# Residue replacements in a nanobody against a ketosteroid isomerase-like protein

The target is a ketosteroid isomerase-like protein from Micrococcales.

Target sequence: MSADLTATTLRYYAMVDAGDVDGVIDWFAPEATYWRPGYPPMVGREALREFYGGERVIEYGAHTVEDLLVDGDRVAVRGRFEGELKDGSTARLGFADFLRYDGDGRVVERRSYFDTPAV

Starting nanobody, numbered sequentially like the target: QVKLEESGGGLVQAGGSLRLSCAASERSSSRRTMAWFRQAPGAEREFVAVIRGIGGSTYYADSVKGRFTISRDNAKVTVYLQMNNLKREDTAVYFCAVVGAMVPKNLEPVAVYWGQGTQVTVSS

Predicted starting complex, target first:
Amino acid sequence: MSADLTATTLRYYAMVDAGDVDGVIDWFAPEATYWRPGYPPMVGREALREFYGGERVIEYGAHTVEDLLVDGDRVAVRGRFEGELKDGSTARLGFADFLRYDGDGRVVERRSYFDTPAV
Amino acid sequence: QVKLEESGGGLVQAGGSLRLSCAASERSSSRRTMAWFRQAPGAEREFVAVIRGIGGSTYYADSVKGRFTISRDNAKVTVYLQMNNLKREDTAVYFCAVVGAMVPKNLEPVAVYWGQGTQVTVSS
């Protein structure tokens, strides 16, 4: 069990950037829920694997973590993202993630927010 | 899982130069952020240089700025580290890595996949 939620959280973003889908899914608890703008809630590892393994529109990405705060089993992250989408276009945006971990160091709840121009 | 293979290490005199290569087994690695780390005997592994897959921006540890250059050849899926004006303090095993999750304050990327390393020894 990881006691360092800072390191565990940073490793998630690294695995996503490296395209390590198996590592990404293992970071979530089996019953985890992920609320991501533009999607219905994704519940459980099957839904998450379908998302990260296929329908995620990002082909290549790079996260920069600018702030990371830990309070008990909760972590708040703010950062920037730069990526290439599967259609060849690029994306640059700010993001925030709010995470709640279980006792085994896996995420049970993740809620993402983006700083899109439309807001 | 990607395989990374470093080459180009060896023995060199102080003030000399070496060029390290890191070949990646998967073409998708040409678009990933890649880094070099090094580990001297008895020391912790330390960051040396990183090149982003998107945008191609580069960052260097203070100890190597102006002397080392990281670059890539996407057609060969290969990342290079040109090391000039080598010093005895540069003696280490050099590791290539696929990395992500940059932290701006210290620019230390988090490694996901590692190569096996190549020895660089700087004499006298």

All structures here, and the binding outcomes judged from them, are computed rather than measured.

## Arg31→Phe/Val98→Leu/Val103→Tyr

Nanobody Arg31 rests against target Tyr60 and forms a salt bridge with Glu84, while Val98 and Val103 touch target Ala18 and Leu10, respectively. This variant is predicted to bind far more weakly than the starting design, which remains the baseline. Those packing partners are retained and Tyr103 also reaches target Val65, but the salt bridge disappears. That loss or the added bulk may be responsible.

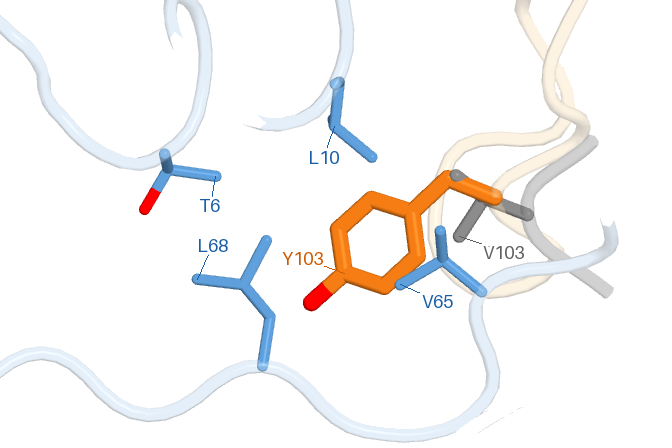
Val103→Tyr beside target Leu10 and Val65, with the old side chain gray, the new one orange and target residues blue. In every panel, a dashed line is a polar contact in that particular model; some don't hold up in repeat predictions, and the text doesn't count them.

## Arg31→Ala/Val103→Asp

Alanine replaces the arginine paired with target Glu84, and aspartate replaces the valine on target Leu10. The pair is expected to reduce affinity. Ala31 still touches target Tyr60 but cannot form a salt bridge, Asp103 loses Leu10, and nanobody Pro104 loses target Thr64. A carboxylate is probably a poor partner for leucine.

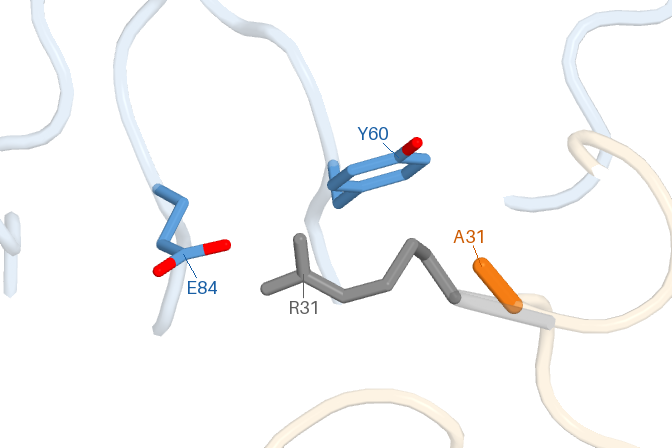
Arg31→Ala with target Tyr60 and Glu84.

## Pro104→Tyr/Tyr113→Phe

In CDR3, Pro104 lies against target Thr64 and Glu66, and Tyr113 against target Asp20. Replacing both is predicted to be helpful, and this variant becomes the baseline. Tyr104 makes a backbone hydrogen bond with target Val65, plausibly using the amide hydrogen that proline lacks. Phe113 touches target Ala18 as well as Asp20, and nanobody Ser28 now meets target Tyr60.

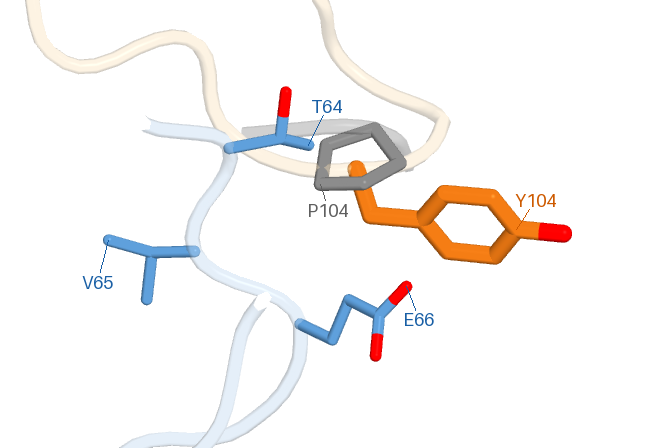
Pro104→Tyr alongside target Thr64, Val65 and Glu66.

## Arg32→Asn/Val98→Ala

Both replacements shorten side chains that touch target Ala18. Nanobody Arg32 also contacts target Tyr60 and hydrogen-bonds to the Asp17 backbone. Much weaker binding is predicted. Asn32 bonds to the Ala18 backbone instead, Ala98 has no stable contact, and nanobody Ser28 leaves Tyr60. The shorter residues seem unable to cover this patch.

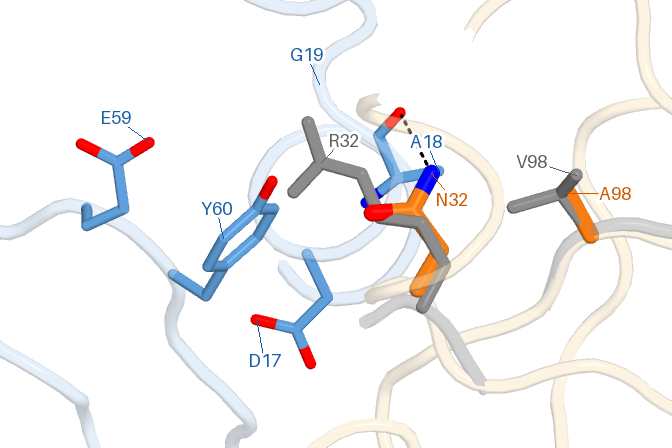
Arg32→Asn/Val98→Ala near target Asp17, Ala18 and Tyr60.

## Ile54→Val/Ala111→Leu/Val112→Leu

In the baseline, Ile54 touches target Glu82, the Ala111 backbone bonds to target Arg11, and Val112 nestles among target Ala14, Met15, Ala18 and Asp20. These replacements are predicted to be very harmful. The variant cannot be placed reliably on the target, so contacts offer no explanation.

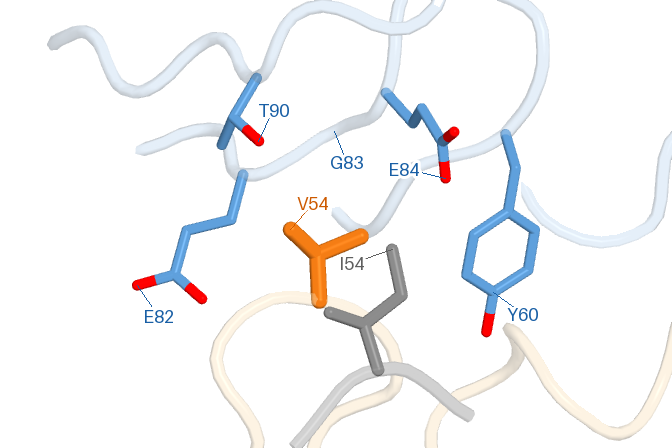
Ile54→Val near target Glu82, Gly83 and Glu84.

## Arg31→Leu/Met102→Val

Nanobody Arg31 pairs with target Glu84, while Met102 bonds backbone to backbone with target His63 and Val65. The variant is expected to reduce affinity sharply. Leu31 touches target Tyr60 and adds a backbone hydrogen bond to it, but the salt bridge is gone, and Val102 loses the His63 bond. Valine branches close to the backbone, which may disturb pairing with this target strand.

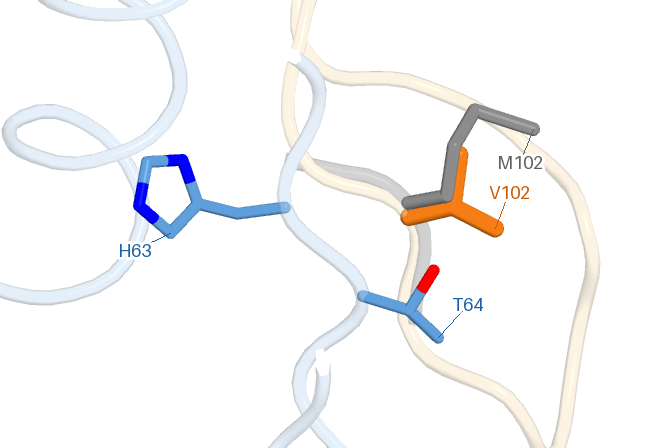
Met102→Val beside target His63 and Thr64.

## Ile54→Asn/Ala101→Ile/Phe113→His

Nanobody Ala101 fits against target Tyr13 and Ala14, with its backbone bonded to Asp17. Ile54 meets target Glu82, and Phe113 covers target Ala18 and Asp20. With all three replaced, predicted binding is far weaker. No dependable arrangement of the complex emerges, so crowding of the target helix by Ile101 is only a guess.

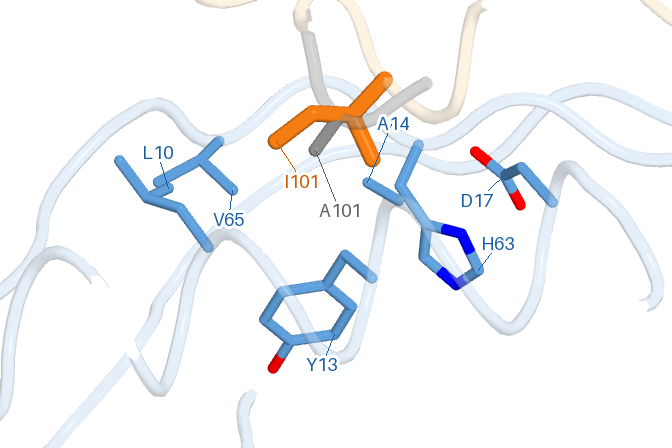
Ala101→Ile among target Tyr13, Ala14 and Asp17.

## Arg31→Trp/Gly100→Val

Bulkier residues replace nanobody Arg31, on target Tyr60 and Glu84, and Gly100, which only grazes target Ala14 and Asp17. A large drop in affinity is expected. The nanobody shifts, with Trp31 on target Glu82, Gly83 and Thr90, and Val100 on target Tyr13 and Ala14. Its Arg32 and Val98 both lose target Ala18, suggesting that the new bulk fits only by displacing existing contacts.

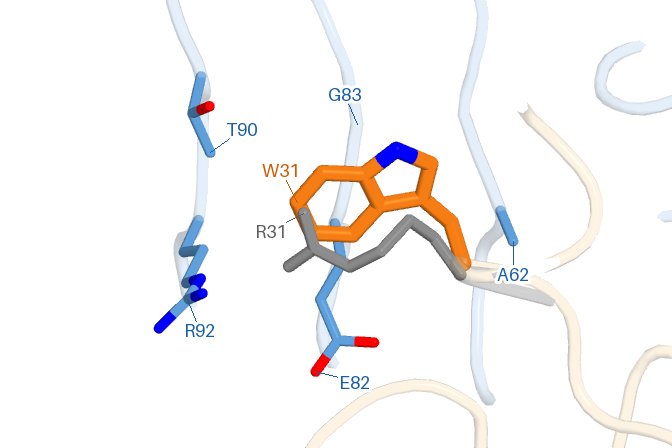
Arg31→Trp near target Glu82, Gly83 and Thr90, with the baseline overlaid on the variant's pose.

## Gly100→Pro/Phe113→Tyr

Proline replaces the glycine skimming target Ala14 and Asp17, and tyrosine returns to the position touching target Ala18 and Asp20. The combination is predicted to be strongly harmful. Its placement is too uncertain to read contacts from. Since the starting design accommodates Tyr113, the rigid proline is the likelier cause.

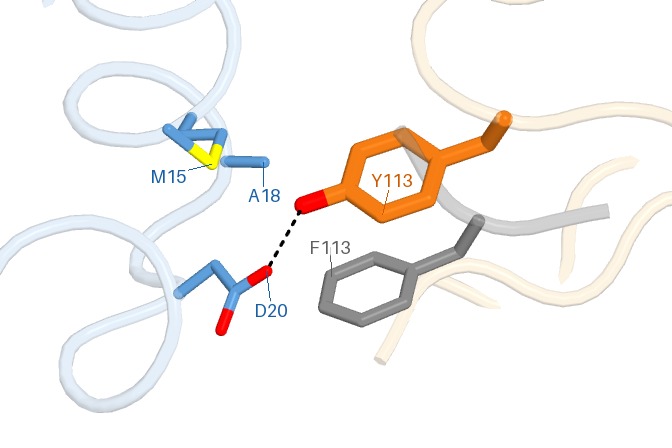
Phe113→Tyr with target Met15, Ala18 and Asp20.

## Ile54→Phe/Tyr104→Asp

Nanobody Ile54 contacts target Glu82, while Tyr104 leans on target Glu66 and bonds to the Val65 backbone. This variant is predicted to bind much more weakly. Phe54 spreads over target Glu82, Gly83, Glu84 and Thr90, and Asp104 gains a salt bridge with target Arg80. However, Asp104 also lies close to the negative Glu66, and repulsion may outweigh the added contacts.

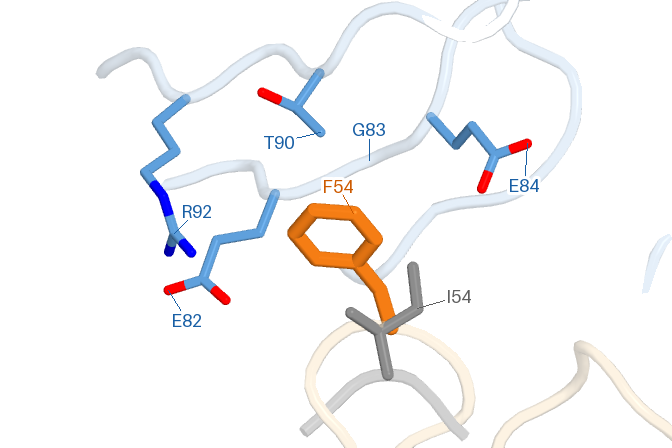
Ile54→Phe beside target Glu82, Gly83, Glu84 and Thr90.

## Met102→Val/Val110→Gly

Nanobody Met102 pairs with the backbone of target His63 and Val65, and Val110 rests on target Ala14. Trimming both is expected to reduce affinity greatly. The prediction settles on no trustworthy complex, though glycine would plausibly remove packing against the helix and loosen CDR3.

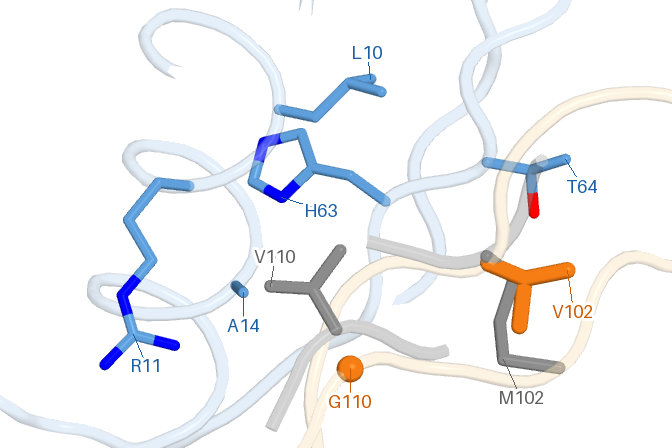
Met102→Val/Val110→Gly with target Ala14, His63 and Thr64.

## Met102→Phe/Tyr104→Arg/Pro109→Val

Nanobody Met102 and Tyr104 line the target strand from His63 to Glu66, whereas Pro109 has no lasting target contact. The variant is predicted to bind more tightly and becomes the baseline. The backbone bonds persist, Phe102 and Arg104 both touch target Thr64, and Arg104 forms a salt bridge with Glu66. Better packing and complementary charge probably contribute. Val109 makes no stable contact, leaving its role unclear.

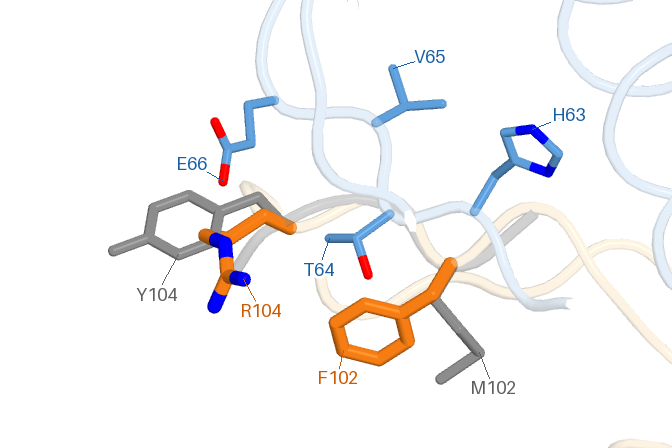
Met102→Phe/Tyr104→Arg along target His63, Thr64, Val65 and Glu66.

## Val103→Ile/Glu108→Arg

Nanobody Val103, which touches target Leu10, grows by one carbon, and Glu108, which has no consistent target partner, reverses its charge. Together the replacements are expected to enhance affinity, and both join the baseline. Ile103 still meets Leu10 and Arg108 finds no partner, so the contacts do not explain the gain. A snugger hydrophobic fit or longer-range attraction to the acidic target is possible.

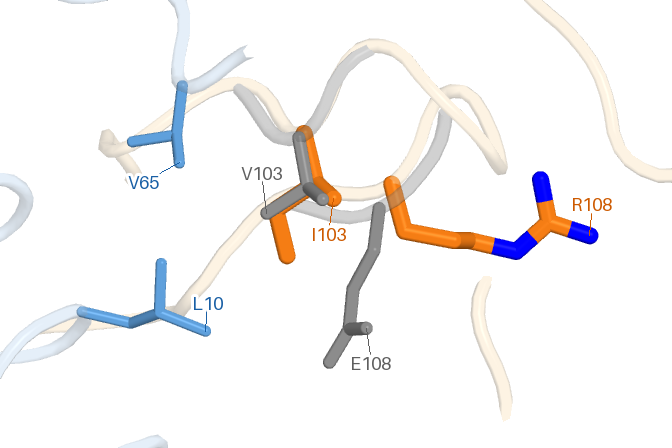
Val103→Ile/Glu108→Arg with target Leu10 and Val65.

## Arg31→Val/Gly100→Thr

Branched residues replace nanobody Arg31, on target Tyr60 and Glu84, and Gly100, which brushes target Ala14 and Asp17. Predicted affinity falls steeply. The nanobody moves, placing Val31 on target Gly61 without the salt bridge, while Thr100 hydrogen-bonds to the backbones of target Leu10 and Ala14. Nanobody Arg32 loses Tyr60. As with valine, a side chain at position 100 may force a less favorable orientation.

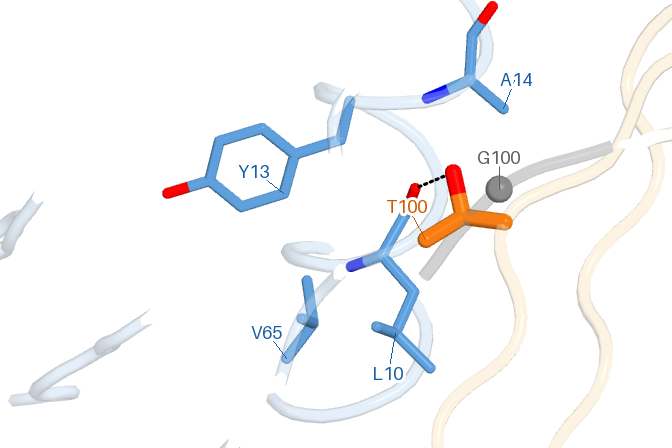
Gly100→Thr near target Leu10, Ala14 and Val65, with the baseline overlaid on the variant's pose.

## Phe102→Val/Val112→Pro

Nanobody Phe102 bonds to the target strand and touches its Thr64, while Val112 contacts target Ala14, Met15, Ala18 and Asp20. This pair is predicted to be highly harmful. No reliable binding geometry is found. Proline may distort the end of CDR3, and valine may again suit position 102 poorly.

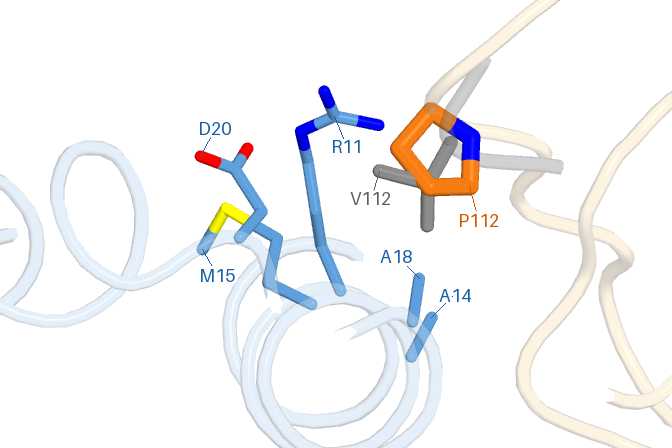
Val112→Pro near target Ala14, Met15, Ala18 and Asp20, with the variant overlaid on the baseline's pose.

## Arg52→Tyr/Arg104→Lys

Nanobody Arg52 hydrogen-bonds to target Thr64, which Arg104 also touches while pairing with target Glu66. Without these arginines, the nanobody is predicted to bind far more weakly. Tyr52 has no stable contact, and Lys104 keeps only the backbone bond with target Val65. Positive charge alone may be insufficient at position 104, although losing Arg52 could also account for the result.

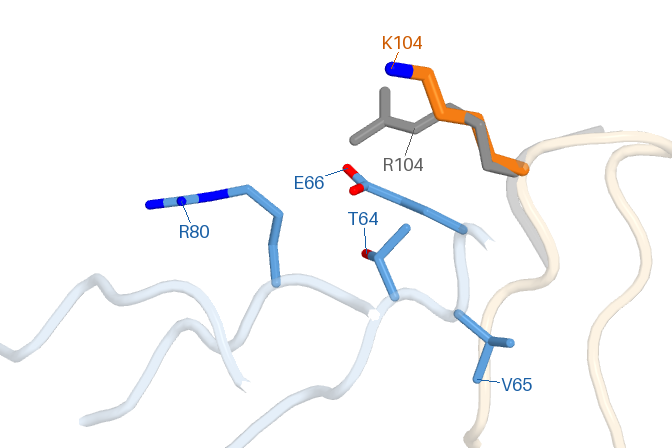
Arg104→Lys beside target Thr64, Val65 and Glu66.

## Phe102→Ile/Val110→Phe

Isoleucine replaces the ring on target Thr64, and phenylalanine replaces the valine on target Ala14. A major loss of affinity is expected. Phe110 adds target Leu10, while Ile102 keeps its backbone bonds but loses Thr64. Nanobody Arg32 also loses its bond to target Asp17, and Arg104 its packing against target Glu66, suggesting that the disturbance spreads across the interface.

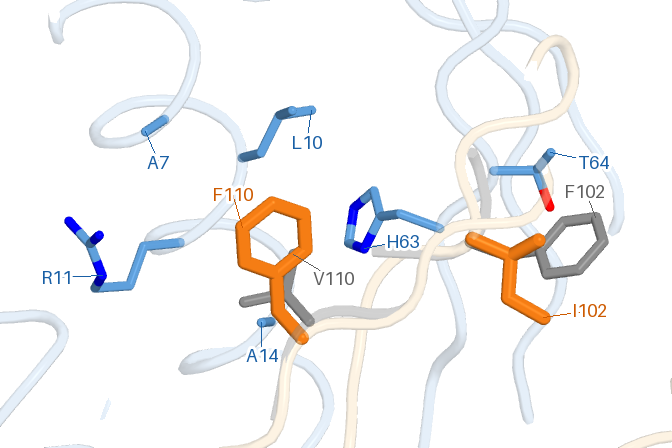
Phe102→Ile/Val110→Phe with target Leu10, Ala14, His63 and Thr64.

## The final design and what the target favors

The best design carries Met102→Phe/Val103→Ile/Pro104→Arg/Glu108→Arg/Pro109→Val/Tyr113→Phe. Its interface is modelled confidently, and it is predicted to bind far more tightly than the starting nanobody.

Final sequence: QVKLEESGGGLVQAGGSLRLSCAASERSSSRRTMAWFRQAPGAEREFVAVIRGIGGSTYYADSVKGRFTISRDNAKVTVYLQMNNLKREDTAVYFCAVVGAFIRKNLRVVAVFWGQGTQVTVSS

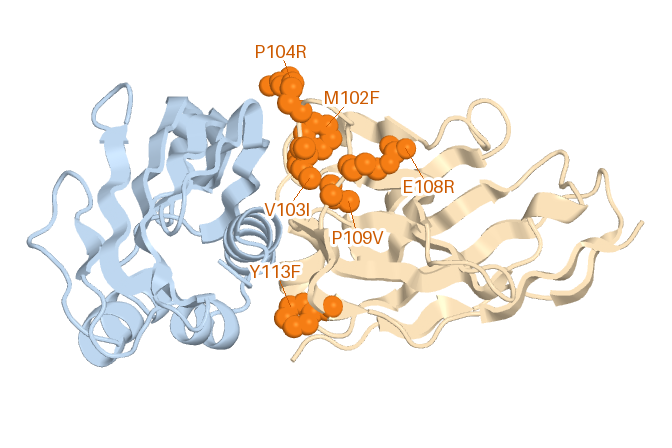
The final complex, with the target pale blue, the nanobody pale orange and side chains that differ from the start as orange spheres.

Every variant combines replacements, so the preferences of single positions are inferred. The predictions favor a CDR3 that pairs with the backbone of target His63 and Val65. Along this stretch, they favor an aromatic Phe102 on target Thr64, an aliphatic Ile103 on target Leu10, and Arg104 opposite target Glu66.

Against the target helix and the loop after it, the preferred nanobody residues are small at Gly100 and Ala101, and hydrophobic at Val98, Val110, Val112 and Phe113. Nanobody Arg31, Arg32 and Arg52 supply polar anchors to target Glu84, Asp17 and Thr64, respectively.

The predictions disfavor variants that remove those arginines, enlarge nanobody positions 100 or 101, put valine or isoleucine at 102, or place an acid at 103 or 104. Variants that alter Ile54 or positions 110 to 112 also fare poorly, even when they gain new contacts.